User: What chemical problem does a nanobody face on the ArnR1-like winged helix-turn-helix domain protein from Archaea?

Model: It has to fit a mixed surface, where greasy side chains lie among polar and positively charged ones, across helices, strands and a glycine-rich loop. Covering the greasy parts must not leave polar groups buried without partners.

User: Here is the target: MHYKREGLDIIMMLLSSMKERRTITQIMHAARLDTRTSSKYVQILLKRGLIERIDDGGGRVCYNITEKGSRFLLLCEELKNILKDNASEEISLIYI

And the starting nanobody: QVQLQESGGGLVQAGGSLRLSCAASGSVLLIMEAGWYRQAPGKQRELVAHSLSPDTLTYADSVKGRFTISRDNAKNTVYLQMNSLKPEDTAVYYCNAAIIDDDLELYNYWGQGTQVTVSS

Here is the predicted structure of the unmutated complex.
Amino acid sequence: MHYKREGLDIIMMLLSSMKERRTITQIMHAARLDTRTSSKYVQILLKRGLIERIDDGGGRVCYNITEKGSRFLLLCEELKNILKDNASEEISLIYI
Amino acid sequence: QVQLQESGGGLVQAGGSLRLSCAASGSVLLIMEAGWYRQAPGKQRELVAHSLSPDTLTYADSVKGRFTISRDNAKNTVYLQMNSLKPEDTAVYYCNAAIIDDDLELYNYWGQGTQVTVSS
Repeated sequence: MHYKREGLDIIMMLLSSMKERRTITQIMHAARLDTRTSSKYVQILLKRGLIERIDDGGGRVCYNITEKGSRFLLLCEELKNILKDNASEEISLIYI
Repeated sequence: QVQLQESGGGLVQAGGSLRLSCAASGSVLLIMEAGWYRQAPGKQRELVAHSLSPDTLTYADSVKGRFTISRDNAKNTVYLQMNSLKPEDTAVYYCNAAIIDDDLELYNYWGQGTQVTVSS
């Protein structure tokens, strides 16, 4: 039996970690993801406008959550809390 | 520790084609993002094509349908296929890429540029 993290759970973890400016290495460590997987999620989050790219003045690329990303994260957290209050052990949101 | 080298520029007749290459050398683990910019004399540098990922591509309106950005991950190379070239495409073309190195650091790099000249 393989246990898999839901894509939404990974996204919420990544967004939460990027409430402060983060490098790709810091993102990888926070989410316990390899380089390829972390890069794919970062690209998804950039495409959706949930995070933004920031240069740190020396050419290093960092990422930070956007206002849209913060709203997204808060809504996701609120949904998980509602389901837990109804004795739900895990949130598995319906994706249409 | 990473360097970008453009090639493939030159002189071409209007209506012709060129393929620009941008080879990333050195400590290259993964090309995250890549793009092509151009600068004509007396003008500001402008975006031509951008690859957020291999499958998410953006083009300037002036080049849509004529130019195609692509990548070859095995060669750490980014391409710009330029078809139906016009005199107004004359510019120095610059490669830009955000690259994760072997130390897992992500930096943005620029190439030195390659001249494209389209004659009528």

How are the mutants judged?

Model: Each is compared with the running best, initially the starting nanobody. All structures and outcomes come from a model's predictions, and none is measured. Residues are numbered sequentially along each chain, without an antibody numbering scheme.

User: What does Y107I/N108M do in CDR3? Y107 lies against the target's G59 and R60, while N108 hydrogen-bonds to its R53 and pairs backbones with G59.

Model: The mutant ranks about the same and is not kept. I107 touches only G59. M108 retains the backbone bond but trades R53 for contact with target V61, so gains and losses may cancel.

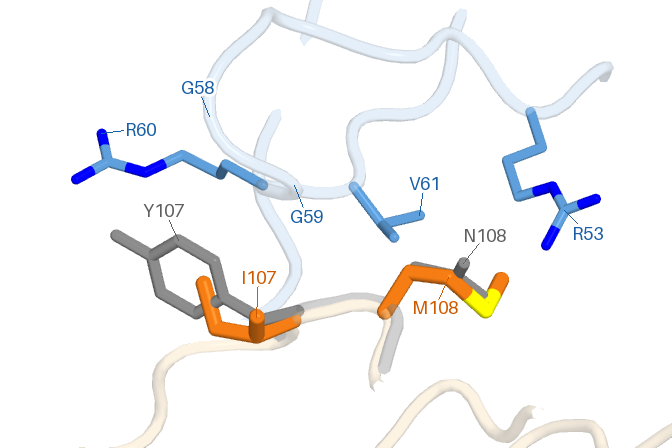
Y107I/N108M near target R53 and G58 to V61, with old side chains gray, new ones orange and target residues blue. Dashes in these pictures mark polar contacts in a single prediction; a bond that most other predictions lack is treated as absent in the text.

User: And L52N/E105Y? In CDR2, L52 rests on the target's L46 and K47 and makes a backbone hydrogen bond to Q43. E105, in CDR3, grazes target T25 and R60.

Model: This is expected to be a far weaker binder. The model cannot place it reliably. Asparagine plausibly covers a greasy helix patch poorly, but the tyrosine could also be responsible.

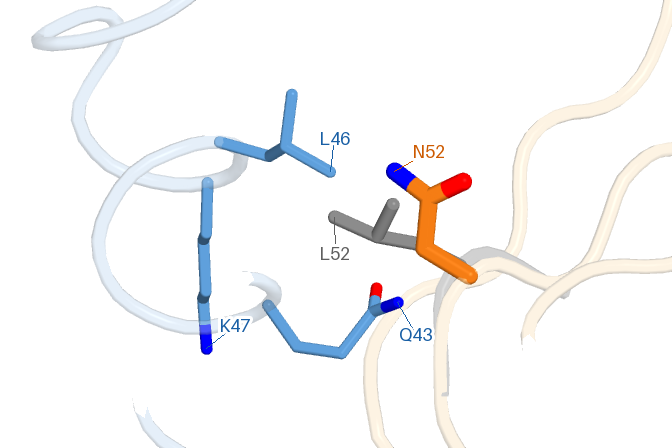
L52N beside target Q43, L46 and K47.

User: What about T56R/L106F? T56, in CDR2, touches target K47. L106, in CDR3, sits against target I24, V61 and Y63 and pairs backbones with V61.

Model: It ranks far worse, with no dependable binding arrangement. Arginine might repel the target's lysine, or phenylalanine might crowd the strand; the two effects cannot be separated.

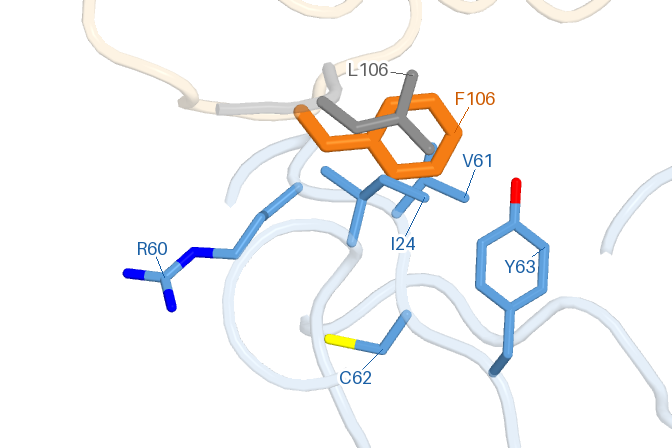
L106F, laid onto the earlier design's pose, near target I24, V61 and Y63.

User: Suppose L106 and N108, with those same contacts, change through L106E/N108S.

Model: That ranks better and becomes the running best. E106 gives up target I24 but stays against V61 and Y63, adding a hydrogen bond to Y63. S108 loses the bond to target R53, and both backbone pairings survive. Elsewhere, binder L104 gains contact with target M28. A polar partner for the tyrosine may help, though neither mutation is tested alone.

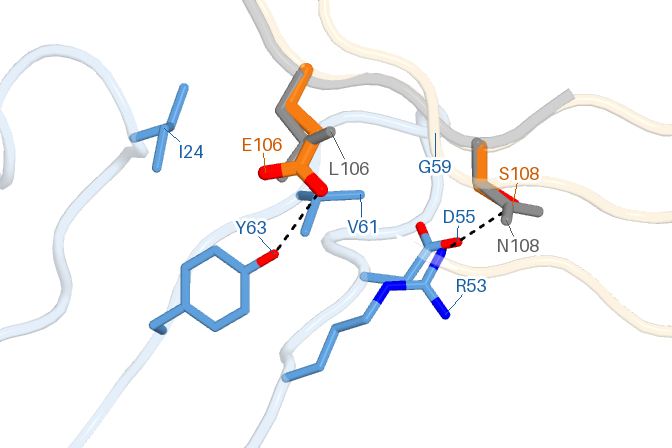
L106E/N108S among target I24, R53, G59, V61 and Y63.

User: From there, how does L52Y/S108D fare? L52 covers target L46 and K47, and S108 pairs backbones with target G59.

Model: A far weaker binder is expected, and its position on the target is uncertain. Tyrosine may be too bulky for the helix face, or the added negative charge may be unwelcome by the loop.

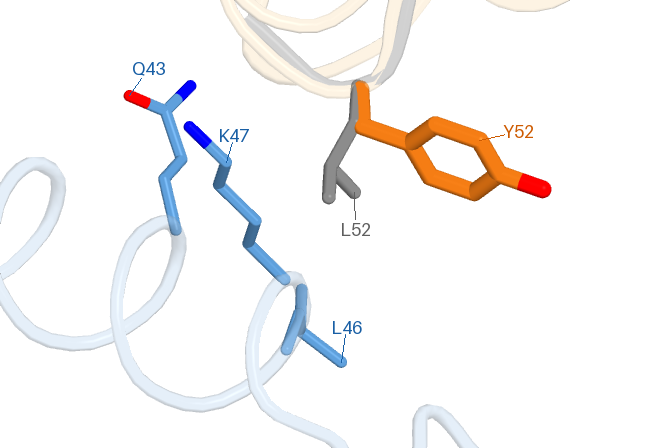
L52Y, laid onto the earlier design's pose, beside target Q43, L46 and K47.

User: What happens with L30V/E33D in CDR1? L30 brushes the target's R36 and S39, and E33 lies against its R53 in a salt bridge.

Model: The ranking is essentially unchanged, so the running best stays. D33 preserves the salt bridge, and V30 skims target T35 and S39. Shortening these side chains seems tolerable because their roles hardly change.

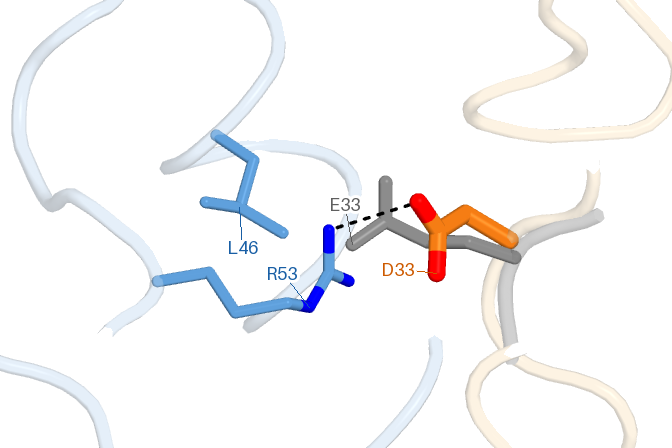
E33D beside target L46 and R53.

User: And A98D alone? This CDR3 alanine makes only slight contact with target R53 and V61.

Model: The mutant ranks far worse, and no convincing complex emerges. An acid near arginine looks attractive, but binder E33 already pairs with that arginine. A second carboxylate may repel the first or be buried without enough compensation.

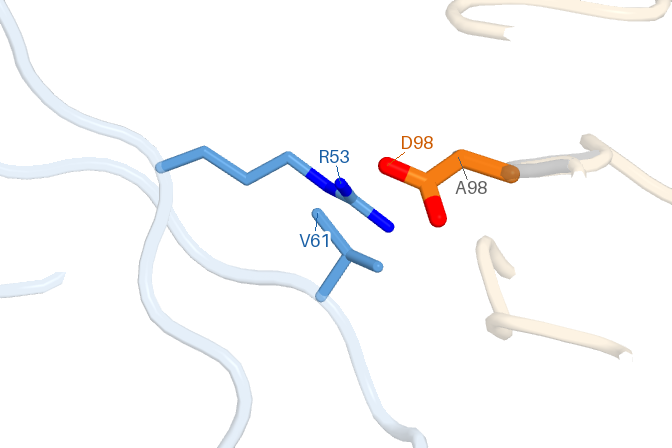
A98D, laid onto the earlier design's pose, near target R53 and V61.

User: What of M32Y? In CDR1, M32 nestles against target S39 and V42, with a backbone hydrogen bond to Q43.

Model: On its own, this mutation is expected to give a far weaker binder. No trustworthy pose shows why, but a large, rigid ring may not fit where flexible methionine does.

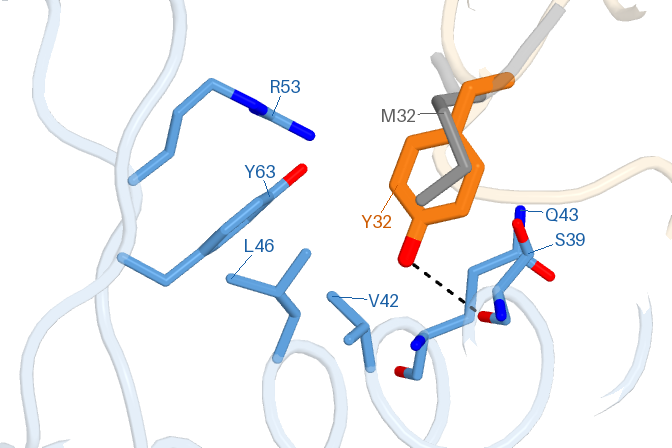
M32Y near target S39, V42, Q43 and Y63.

User: Then take M32H/S53A, which changes that methionine and the CDR2 serine touching target Q43.

Model: It ranks about level and is not carried forward. H32 lies against target S39, V42 and Q43 and adds hydrogen bonds to S39 and Y63, while A53 still touches Q43. The smaller ring apparently fits, although its new bonds may only repay the cost of shedding water.

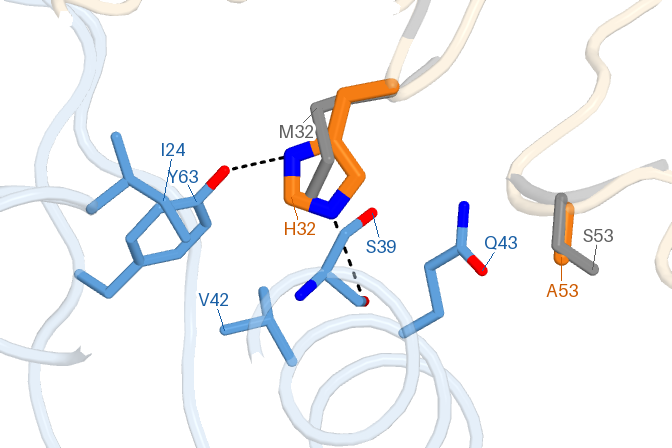
M32H/S53A near target S39, V42, Q43 and Y63.

User: How about L52I/I100V? L52 spans target L46 and K47, and I100, in CDR3, meets target I24 and T35.

Model: This mutant ranks worse. I52 touches L46 and makes a backbone bond to Q43 but loses K47, while V100 keeps only I24. Both remain greasy, so reduced reach is a likely cause, at either position or both.

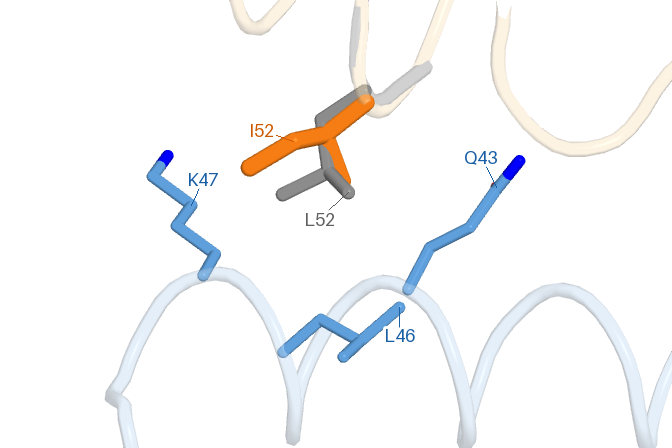
L52I beside target Q43, L46 and K47.

User: And L52K/S53N, replacing the leucine on target L46 and K47 and the serine on target Q43?

Model: The expectation is a far weaker binder, with no well-defined placement. Lysine would bring positive charge to a leucine and another lysine, which seems unfavorable, but the asparagine may contribute too.

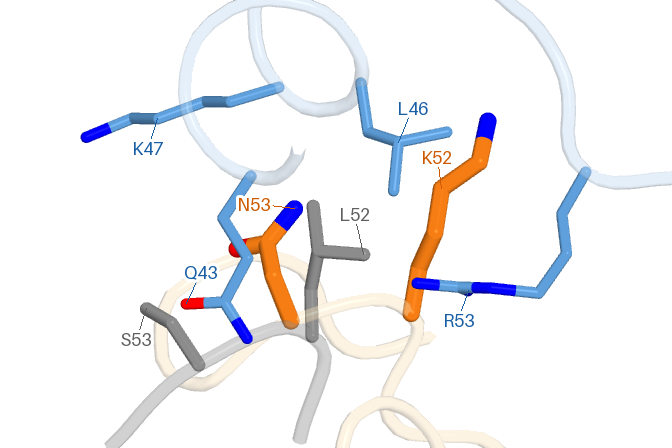
L52K/S53N near target Q43, L46, K47 and R53.

User: What does M32L/T56P do? M32 contacts target S39, V42 and Q43, while T56 now only grazes target K47.

Model: It ranks worse, and the nanobody adopts a different pose. L32 meets target S39 and K40, and P56 has no consistent partner. Leucine's branching or proline's constraint on CDR2 could be behind the shift.

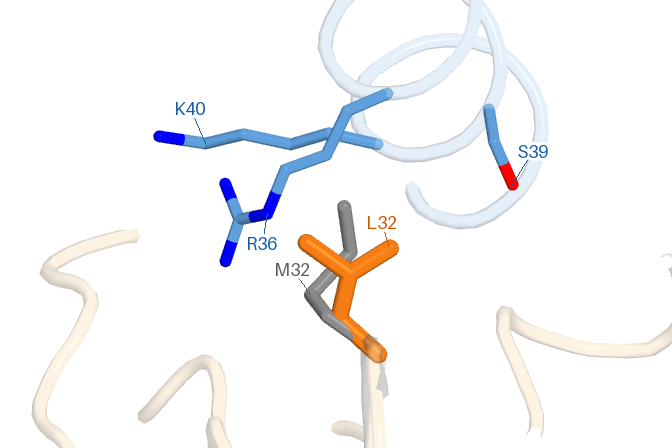
M32L near target R36, S39 and K40, with the old binder laid onto the new pose.

User: What about L30F/I100M? L30 lightly contacts target R36 and S39, and I100 rests on target I24 and T35.

Model: This pair ranks far worse, leaving the pose unresolved. Phenylalanine may crowd the edge of the site, or methionine may fill isoleucine's place poorly, but there are no reliable contacts to decide between them.

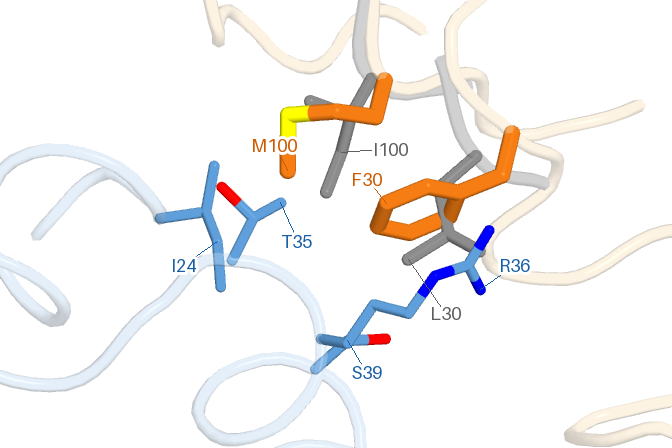
L30F/I100M near target I24, T35, R36 and S39.

User: And E33M/A98D? E33 holds the salt bridge to target R53, while A98 skims that arginine and target V61.

Model: This is expected to be a stronger binder, and it becomes the running best. D98 takes over the salt bridge and lies against R53 and V61, while M33 touches R53 and target L46. Binder L104 loses target M28. Since A98D alone ranks far worse, its effect depends on position 33. The likely explanation is that the arginine accommodates one acid here, with a neutral neighbor covering it.

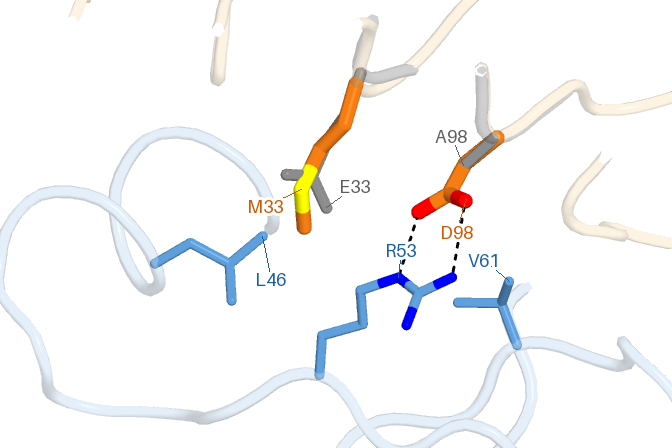
E33M/A98D around target L46, R53 and V61.

User: Building on that, what does D102R do? This CDR3 aspartate has no lasting contact with the target.

Model: The mutant ranks better and is the new running best. R102 has no lasting contact either, so contacts do not explain the gain. It might affect the shape or charge balance of this acidic loop.

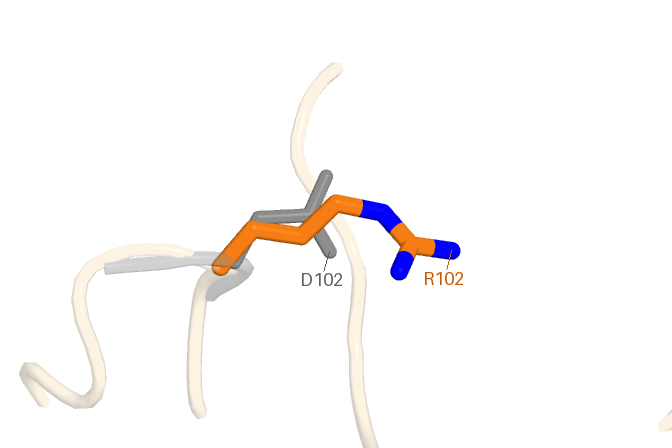
D102R, with no target residue close enough to be drawn.

User: And E106A/S108D? E106 lies on target V61 and Y63, bonding to V61's backbone and to Y63. S108 pairs backbones with target G59 and now hydrogen-bonds to target R53.

Model: It is expected to be a far weaker binder and is set aside. Both backbone pairings persist, but A106 loses Y63. D108 forms a salt bridge with R53 yet sits close to the target's negative D55. Binder D98 also loses its close packing with R53, and binder E105 swaps a salt bridge with target R60 for a hydrogen bond to T25. Losing the tyrosine contact, crowding acids together, or both could be responsible.

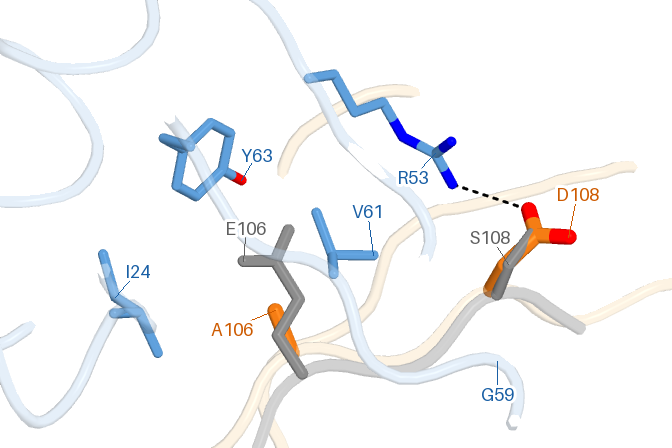
E106A/S108D among target I24, R53, G59, V61 and Y63.

User: Which design is best overall?

Model: The one carrying E33M/A98D/D102R/L106E/N108S. It ranks far better than the start and has a confidently predicted interface.

Its sequence is: QVQLQESGGGLVQAGGSLRLSCAASGSVLLIMMAGWYRQAPGKQRELVAHSLSPDTLTYADSVKGRFTISRDNAKNTVYLQMNSLKPEDTAVYYCNADIIDRDLEEYSYWGQGTQVTVSS

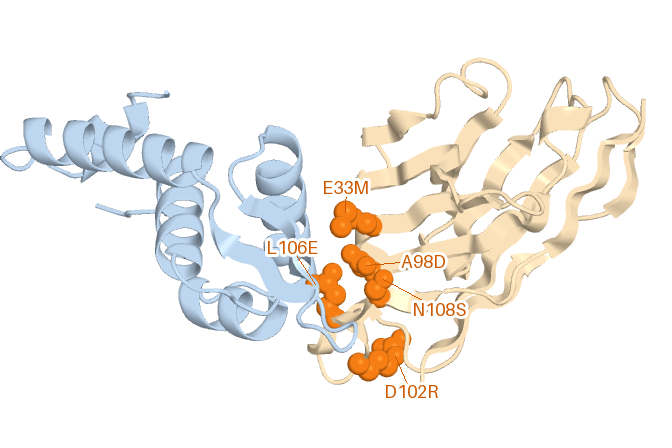
The final complex, with the target pale blue, the binder pale orange and side chains that differ from the start as orange spheres.

User: So what does this target want from a binder?

Model: On the helices, the predictions favor greasy side chains of the right shape: binder L52 on target L46 and K47, I100 on target I24 and T35, and M32 on target S39 and V42. Histidine is tolerated at 32 alongside S53A. Every mutant replacing binder L52 or I100 ranks worse, although each carries a second mutation.

Along the strands and loop, they favor CDR3 backbone pairing with target V61 and G59, binder E106 bonding to target Y63, and a small, neutral S108. Target R53 is best served by one acid, binder D98, with neutral M33 alongside, while binder E105 pairs with target R60. Arginine is preferred to aspartate at binder position 102, for unclear reasons.

The predictions argue against tyrosine at binder position 32 and against acids at both 33 and 98. More tentatively, they disfavor polar or bulky replacements at 52 and aspartate at 108, near the target's D55.